User: Which part of the target's surface does this antibody Fv cover? The target is an AlpA family phage regulatory protein from Burkholderiaceae, and the sequence may be only one domain of it.

Target: MEHQTNAVALHRLPYVCQLTGLRKSTIYSMMRNGEFPRPVQIGRRAVAWRQGDLDAWICTRRPAALPAANALGRRLARNGAVSTENQ

Starting heavy-chain and light-chain variable domains: VH: EVQLVESGGALVQPGRSLRLSCAASGFTFSSYDMHWVRQAPGKGLEWVSGINPSGSPTGYADSVKGRFTISRDNAKNSLYLQVNSLRAEDTALYYCVKARPNWGRPSHTSNSLEYWGQGTLVTVSS VL: DIVMTQFPLSLPVTPGEPASISCRSSQSLEDEYGTKFLDWYLQKPGQSPQLLIYLDSNRASGVPDRFSGSGSGTDFTLKISRVEAEDVGVYYCMQRLELPTFGQGTRLEIK

Computed backbone of the complex, before any changes:
Amino acid sequence: MEHQTNAVALHRLPYVCQLTGLRKSTIYSMMRNGEFPRPVQIGRRAVAWRQGDLDAWICTRRPAALPAANALGRRLARNGAVSTENQ
Amino acid sequence: EVQLVESGGALVQPGRSLRLSCAASGFTFSSYDMHWVRQAPGKGLEWVSGINPSGSPTGYADSVKGRFTISRDNAKNSLYLQVNSLRAEDTALYYCVKARPNWGRPSHTSNSLEYWGQGTLVTVSS
Amino acid sequence: DIVMTQFPLSLPVTPGEPASISCRSSQSLEDEYGTKFLDWYLQKPGQSPQLLIYLDSNRASGVPDRFSGSGSGTDFTLKISRVEAEDVGVYYCMQRLELPTFGQGTRLEIK
């Protein structure tokens, strides 16, 4: 019984980098550590990732821990010119 | 919290059969590879069988191949092991085990054995 | 089947001292991506086994940093930088490049 849609597509590395936001070196490092899906072979020197495997990996990503907000002088998240963080 | 509760172990004569069960909770059961590992009294660990989320493919240790059948019911969050033609050497504590996430590798055996139940004891004695 | 051999089988340790457990496989546990399919498990007295280290060097959740794994090819080592009383138990290596097989176990005891 199939529980995923769009699981049949295969994607080459450039698409995988675009989809995940990860660099090639990070993807290969994560594969070595068991933290990213392995590709399948689609030719003698060609590999690709199944969409279903990428979807499964995406679905298991944990929410990022939010940085502690400082108690004094709130600033926009992109500018920390005043150090008020006690964490 | 992940919980795995095994049942069905008993004292039986050689040649008999048992059905071991594992009730799972605290995680999305249908998303994970599941395994059985056994430990004979005073001995080390022996992997017995594994099953992927869809129920296929399955894997078996040579020592049990042809006699044991692993299965799962994802609607009931339950893992099973049918153990047939039992032998004295099958005497062991049988653990239900949840694997770590499988990232698109359709493998019944390739994942780390993350959470273990307390086990159910099968004793095969003449 | 890949045969896993552990040594020593018994390891008496003075508290506070380092400990080292070796595991050797009958064939390389590395794949073409450099992944090392060797996990370590600890079974404390009277308890079920627990995952300690996965894929050679990754600590499982809640495992103290005094535990570390390393190795390559067929030779792998678990190190405990400073043994504590709670570390007593039997340590197993397991390969999962193929159908999983365990080493015989190493019993760590406080002497």

Model: The modelled site joins the end of one target helix (M31, R32, N33), the loop after it (G34 to P39), one face of another helix (D53, A56, W57, T60), and nearby R61 and Q87. It mixes greasy surface, such as F36 and W57, with positive charge from R32, R38 and R61. Binder numbering runs straight along each chain. Structures and outcomes alike are computed, not measured: every effect given here rests on how a structure prediction model rates the interface. Whether any design really binds is unknown. The starting pose is too uncertain to assign contacts to its side chains.

User: Step 1 changes three light-chain CDR-L1 residues, with no reliable contacts known for the old ones. Would you expect Y33H + G34R + F37K to help this binder engage the target?

Model: No, the prediction is that it should hinder engagement, so the starting design stays. The new contacts are equally unclear. One plausible reason is that R34 and K37 add positive charge facing a target patch already rich in arginine. The three changes can't be separated.

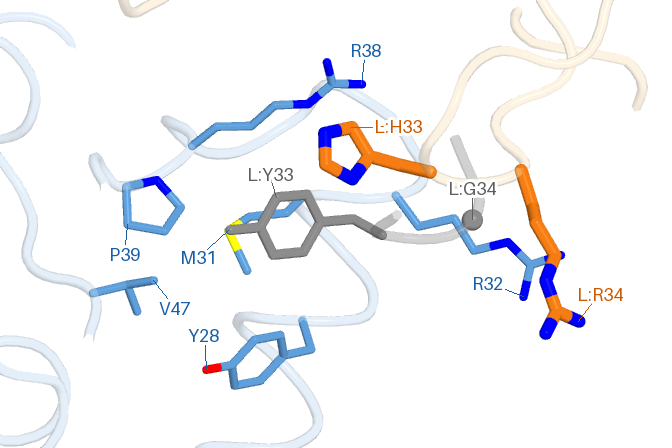
Light-chain Y33H and G34R, old side chains gray and new ones orange, with target residues including M31, R32, R38 and P39 in blue. Only one of the repeated predictions is pictured each time, with dashes for its possible hydrogen bonds; the discussion ignores those that don't recur across predictions.

User: Step 2 moves to heavy-chain CDR-H3, where the contacts of W103 and P106 are also unresolved. Is W103F + P106T deleterious to binding of the target?

Model: No, it is predicted to be neutral, and the starting design remains the best design so far. The pose is still unsettled. Phenylalanine is smaller than tryptophan but keeps an aromatic ring, which may be why little changes.

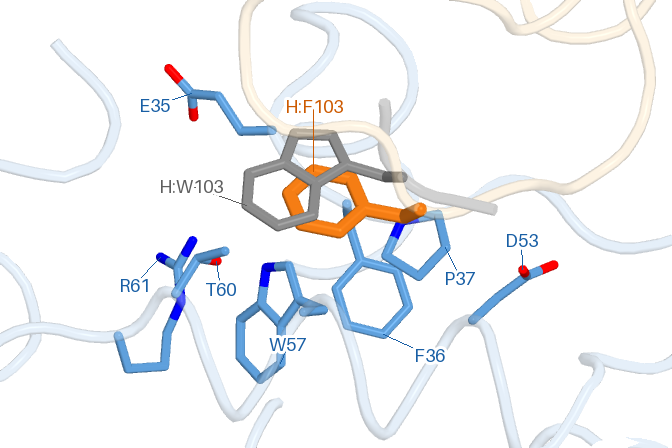
Heavy-chain W103F, with target residues including F36, P37, W57 and T60.

User: Step 3 returns to the light chain: T35 and F37 in CDR-L1, and Y54 in the framework, all without readable contacts. Tag the T35V + F37L + Y54F variant with one of: better, worse, tie.

Model: Worse, by prediction, and it is not carried forward. No new contacts can be read. The trio removes two hydroxyls and an aromatic ring, so lost polarity or lost aromaticity could each contribute.

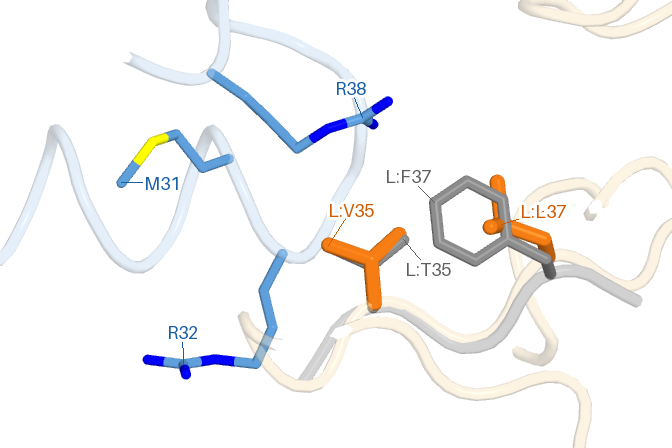
Light-chain T35V and F37L, with target residues M31, R32 and R38.

User: Step 4 pairs the earlier W103 substitution with glycine at P106, again in heavy-chain CDR-H3 and with the old contacts unresolved. Would W103F + P106G leave the binder binding the target any differently from the best design so far?

Model: No, essentially no differently, according to the model, and the starting design stays. The contacts remain unclear. As in step 2, an aromatic ring is kept at 103, and the neighbouring change at 106 makes no visible difference.

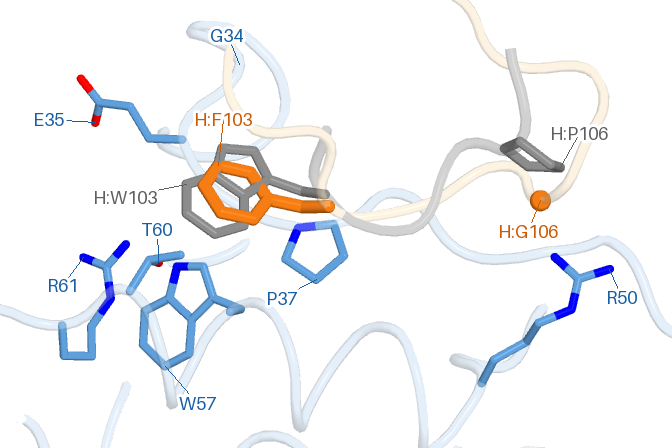
Heavy-chain W103F and P106G, with target residues including G34, E35, P37 and W57.

User: Step 5 tests heavy-chain position 103 alone, replacing the aromatic ring with a polar amide. The contacts of W103 are still unknown. Would you expect W103Q to help this binder engage the target?

Model: No, it is expected to hinder engagement, and the starting design is kept. The new pose is no clearer. Since this is a single substitution, the loss belongs to position 103; glutamine probably can't replace a large, greasy aromatic ring.

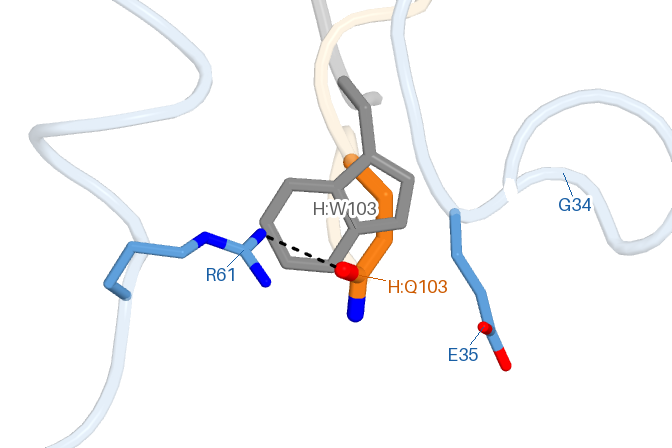
Heavy-chain W103Q, the old binder laid onto the new pose, with target residues G34, E35 and R61.

User: Step 6 changes light-chain Y33 and T35 in CDR-L1 and N58 in CDR-L2, none with dependable contacts. Is Y33R + T35N + N58Y deleterious to binding of the target?

Model: Yes, it is predicted to be deleterious, so nothing is carried forward. The contacts stay unresolved. R33 swaps an aromatic ring for positive charge, a doubtful trade beside target arginines, but the other two changes may share the blame.

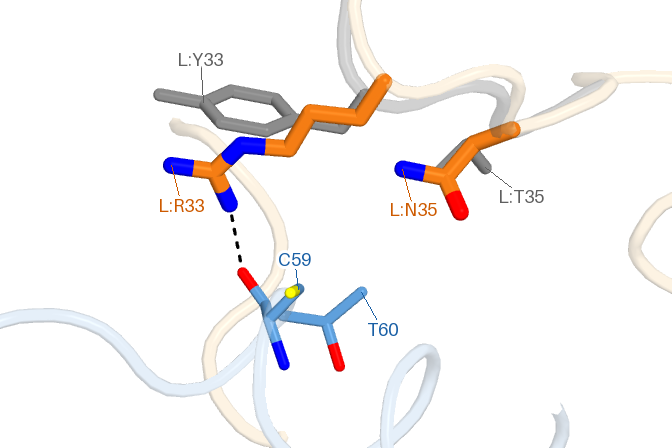
Light-chain Y33R and T35N, the old binder laid onto the new pose, with target residues C59 and T60.

User: Step 7 uses milder light-chain swaps: D31 and Y33 in CDR-L1, L55 in CDR-L2, their contacts still unassigned. Tag the D31E + Y33I + L55F variant with one of: better, worse, tie.

Model: Tie, as modelled, and the starting design stays. No contact can be named with confidence. Each swap keeps the broad character of the side chain, acidic at 31 and greasy at 33 and 55, which may explain the small effect.

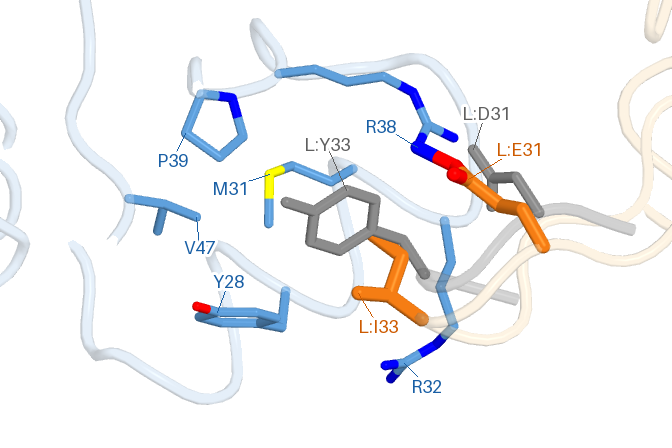
Light-chain Y33I and D31E, with target residues including M31, R32, R38 and P39.

User: Step 8 returns to two of those light-chain positions but changes their character, again from unresolved contacts. Would D31Y + L55K leave the binder binding the target any differently from the best design so far?

Model: Yes, more weakly, the model predicts, so the starting design is retained. The contacts are no clearer. The pair removes a negative charge and adds a positive one, which seems a poor match for an arginine-rich patch.

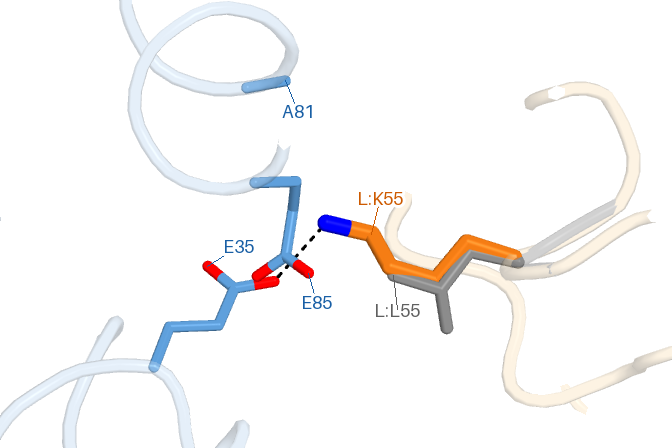
Light-chain L55K, the old binder laid onto the new pose, with target residues E35, A81 and E85.

User: Step 9 gives light-chain G34, in CDR-L1, a small polar side chain. The glycine has no established contact. Would you expect G34N to help this binder engage the target?

Model: No, engagement seems unaffected in the prediction, and the starting design stays. No reliable new contact appears. The position probably tolerates a modest, uncharged side chain.

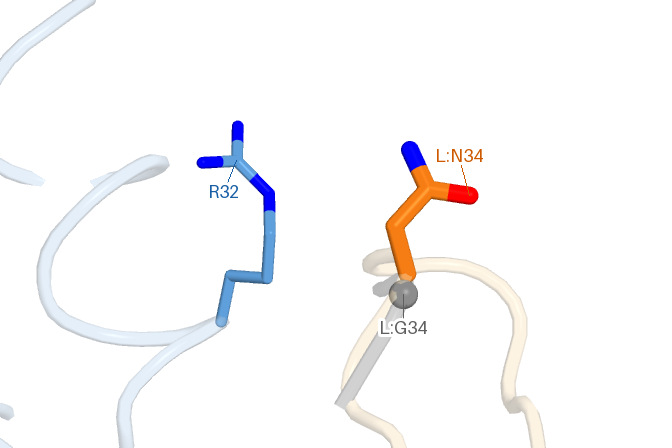
Light-chain G34N, with target residue R32.

User: Step 10 tries a longer amide there, along with a change at heavy-chain R100 in CDR-H3; neither old residue has a readable contact. Is heavy-chain R100H + light-chain G34Q deleterious to binding of the target?

Model: No, it is computed to be neutral, and the starting design remains in place. The contacts stay uncertain. The glutamine result fits the asparagine one, while R100H shows no clear effect in this pairing.

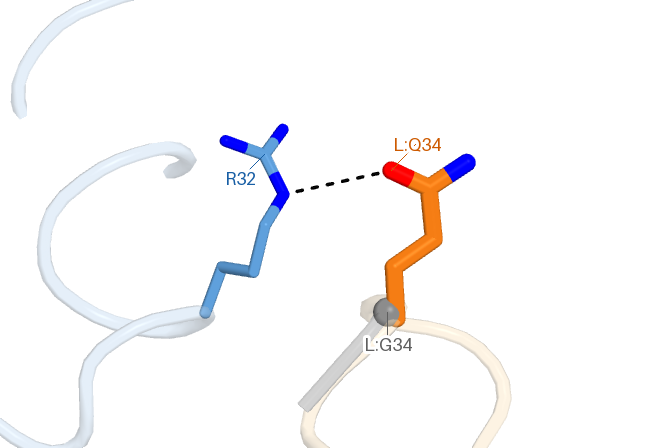
Light-chain G34Q, with target residue R32.

User: Step 11 puts leucine at heavy-chain W103 and tyrosine at light-chain G34, from contacts that are still unresolved. Tag the heavy-chain W103L + light-chain G34Y variant with one of: better, worse, tie.

Model: Worse, in the prediction, and it is set aside. The new contacts can't be read. Leucine is greasy but not aromatic, so the loss of the ring may matter, though the bulky Y34 could also contribute.

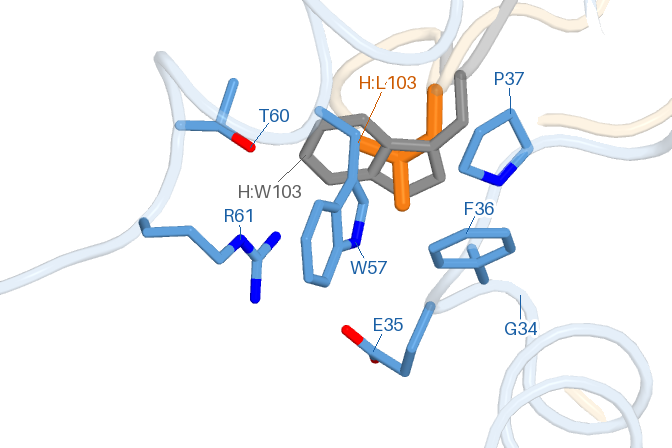
Heavy-chain W103L, with target residues including G34, F36, P37 and W57.

User: Step 12 changes N102 and R105, on either side of W103 and G104 in heavy-chain CDR-H3. Neither has an assigned contact. Would N102F + R105I leave the binder binding the target any differently from the best design so far?

Model: Yes, more strongly, by prediction, and this becomes the best design so far. Contacts can now be read: F102 lies against target G34, while I105 just grazes target R38. Replacing polar and charged side chains with greasy ones probably favors burial, and R105I also removes a positive charge near R38. The two effects aren't separated.

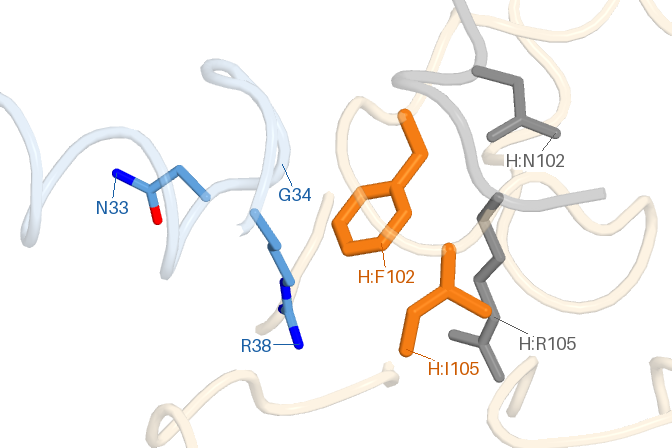
Heavy-chain N102F and R105I, the old binder laid onto the new pose, with target residues N33, G34 and R38.

User: Step 13 works from that design. Light-chain F37, in CDR-L1, makes only slight contact with target R38. Would you expect F37Q to help this binder engage the target?

Model: No, it is predicted to hinder engagement by a large margin, so the step 12 design stays. The pose becomes unreliable. Glutamine loses the greasy aromatic ring, but F37's slight contact doesn't account for so large a drop.

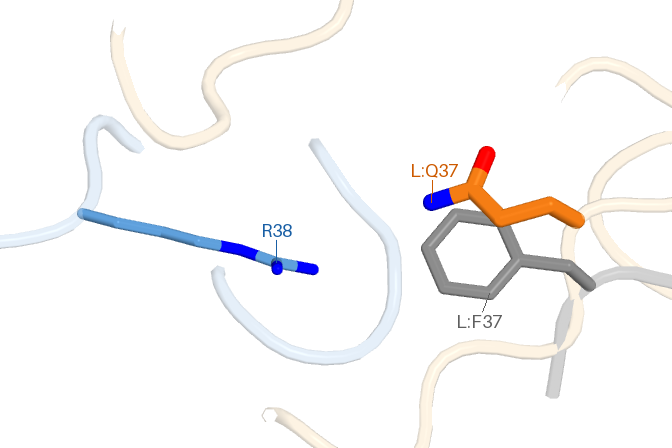
Light-chain F37Q, with target residue R38.

User: Step 14 changes three residues: heavy-chain F102, which lies against G34; light-chain F37, which grazes R38; and light-chain L55, which sits against N33. Is heavy-chain F102Y + light-chain F37T + L55K deleterious to binding of the target?

Model: Yes, strongly deleterious in the prediction, and the step 12 design is kept. None of the three retains a contact that can be trusted. Two greasy side chains become polar or charged, a likely source of the loss, but the shares can't be divided.

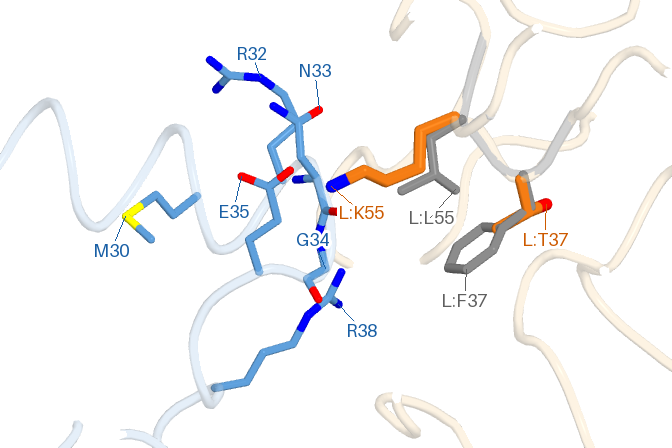
Light-chain L55K and F37T, the variant laid onto the earlier design's pose, with target residues including N33, G34 and R38.

User: Step 15 replaces heavy-chain P101, at the edge of the CDR-H3 contact, where it only brushes G34. Tag the P101R variant with one of: better, worse, tie.

Model: Better, according to the model, and it becomes the best design so far. R101 itself has no lasting contact with the target. Instead, heavy-chain I105 now rests against G34, so the gain may be indirect; the contacts don't show how the arginine brings it about.

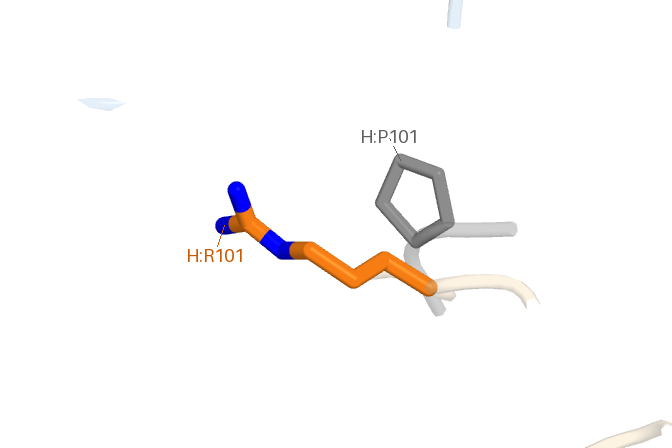
Heavy-chain P101R, with no target residue close enough to be drawn.

User: Step 16 targets two well-placed residues. Heavy-chain W103 shares a backbone-to-backbone hydrogen bond with G34 and packs over E35, F36, P37, A56, W57 and T60. Light-chain Y33 covers M31, R38 and P39. Would heavy-chain W103D + light-chain Y33R leave the binder binding the target any differently from the best design so far?

Model: Yes, far more weakly, by prediction, so the step 15 design stays. Neither new residue has a dependable contact. A small acid likely can't fill tryptophan's greasy site, and R33 brings positive charge close to R38. The two losses can't be apportioned.

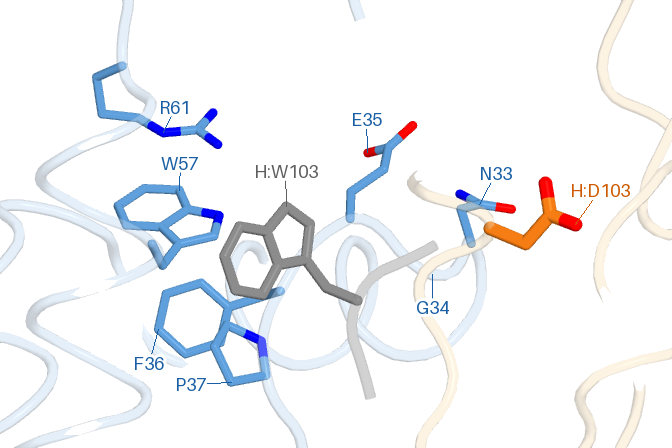
Heavy-chain W103D, the variant laid onto the earlier design's pose, with target residues including G34, F36, P37 and W57.

User: Step 17 stays in the heavy chain. F102 packs against G34, while T58 in CDR-H2 and S107 in CDR-H3 have no lasting target contact. Would you expect T58I + F102T + S107E to help this binder engage the target?

Model: No, it is expected to hinder engagement, and the step 15 design is kept. T102 only skims G34, I58 and E107 remain without steady contacts, and light-chain N58 loses its hydrogen bond to N33. Threonine's smaller side chain probably covers less surface, though the other changes may contribute.

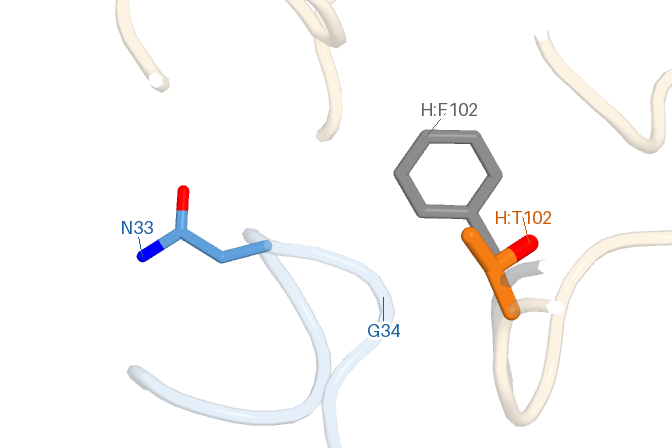
Heavy-chain F102T, with target residues N33 and G34.

User: Step 18 changes heavy-chain T109 in CDR-H3 and light-chain R96 and L97 in CDR-L3, all without steady target contacts. Is heavy-chain T109N + light-chain R96G + L97R deleterious to binding of the target?

Model: No; it is predicted to be advantageous, and it becomes the best design so far. The new residues also lack steady target contacts, so the contacts don't explain the gain, and no one change can be credited.

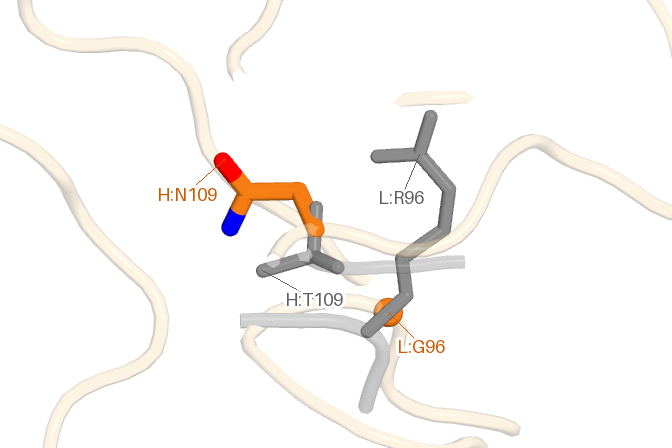
Heavy-chain T109N and light-chain R96G, with no target residue close enough to be drawn.

User: Which design is the overall best, and how does it compare with the start?

Model: The step 18 design is the overall best, predicted to be far better than the start. It combines heavy-chain P101R + N102F + R105I + T109N with light-chain R96G + L97R.

Final heavy-chain and light-chain variable domains: VH: EVQLVESGGALVQPGRSLRLSCAASGFTFSSYDMHWVRQAPGKGLEWVSGINPSGSPTGYADSVKGRFTISRDNAKNSLYLQVNSLRAEDTALYYCVKARRFWGIPSHNSNSLEYWGQGTLVTVSS VL: DIVMTQFPLSLPVTPGEPASISCRSSQSLEDEYGTKFLDWYLQKPGQSPQLLIYLDSNRASGVPDRFSGSGSGTDFTLKISRVEAEDVGVYYCMQGRELPTFGQGTRLEIK

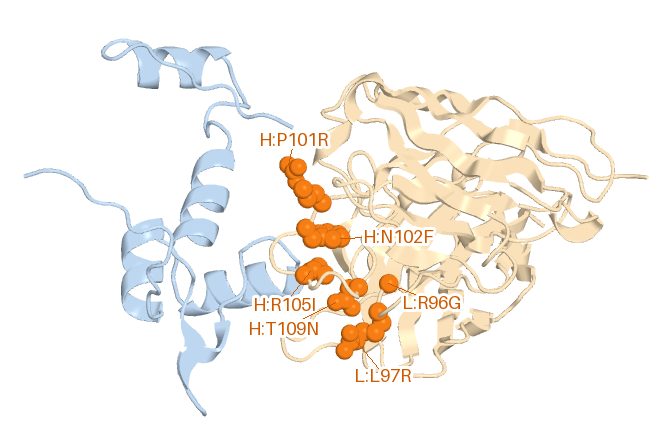
The whole final complex, target pale blue and binder pale orange, with side chains that differ from the start shown as orange spheres.

User: What does this target want from a binder?

Model: The predictions favor a large aromatic side chain at heavy-chain 103, set against F36, P37, A56, W57 and T60. Phenylalanine ties in two combinations, glutamine alone is worse, and leucine and aspartate appear only in losing combinations. Beside it, greasy residues at 102 and 105 suit G34, and the backbone of G104 hydrogen-bonds to R38.

In the light chain, D31 forms a salt bridge with R38, so an acid is the natural choice there. Y33 covers M31, R38 and P39; isoleucine is tolerated in one combination, whereas arginine appears only in losing ones. The T35 side chain hydrogen-bonds to the backbone of R32 and to R38, and N58 hydrogen-bonds to N33; changes at either position occur only within losing combinations. L55 packs against N33 and is best kept greasy. F37 should stay aromatic: F37Q alone is predicted to be very costly, for reasons its slight contact doesn't explain.

What to avoid is polar or charged replacement of the greasy contact residues, and especially added positive charge near R38. That caution is local, since P101R and L97R both appear in improving steps without touching the target steadily.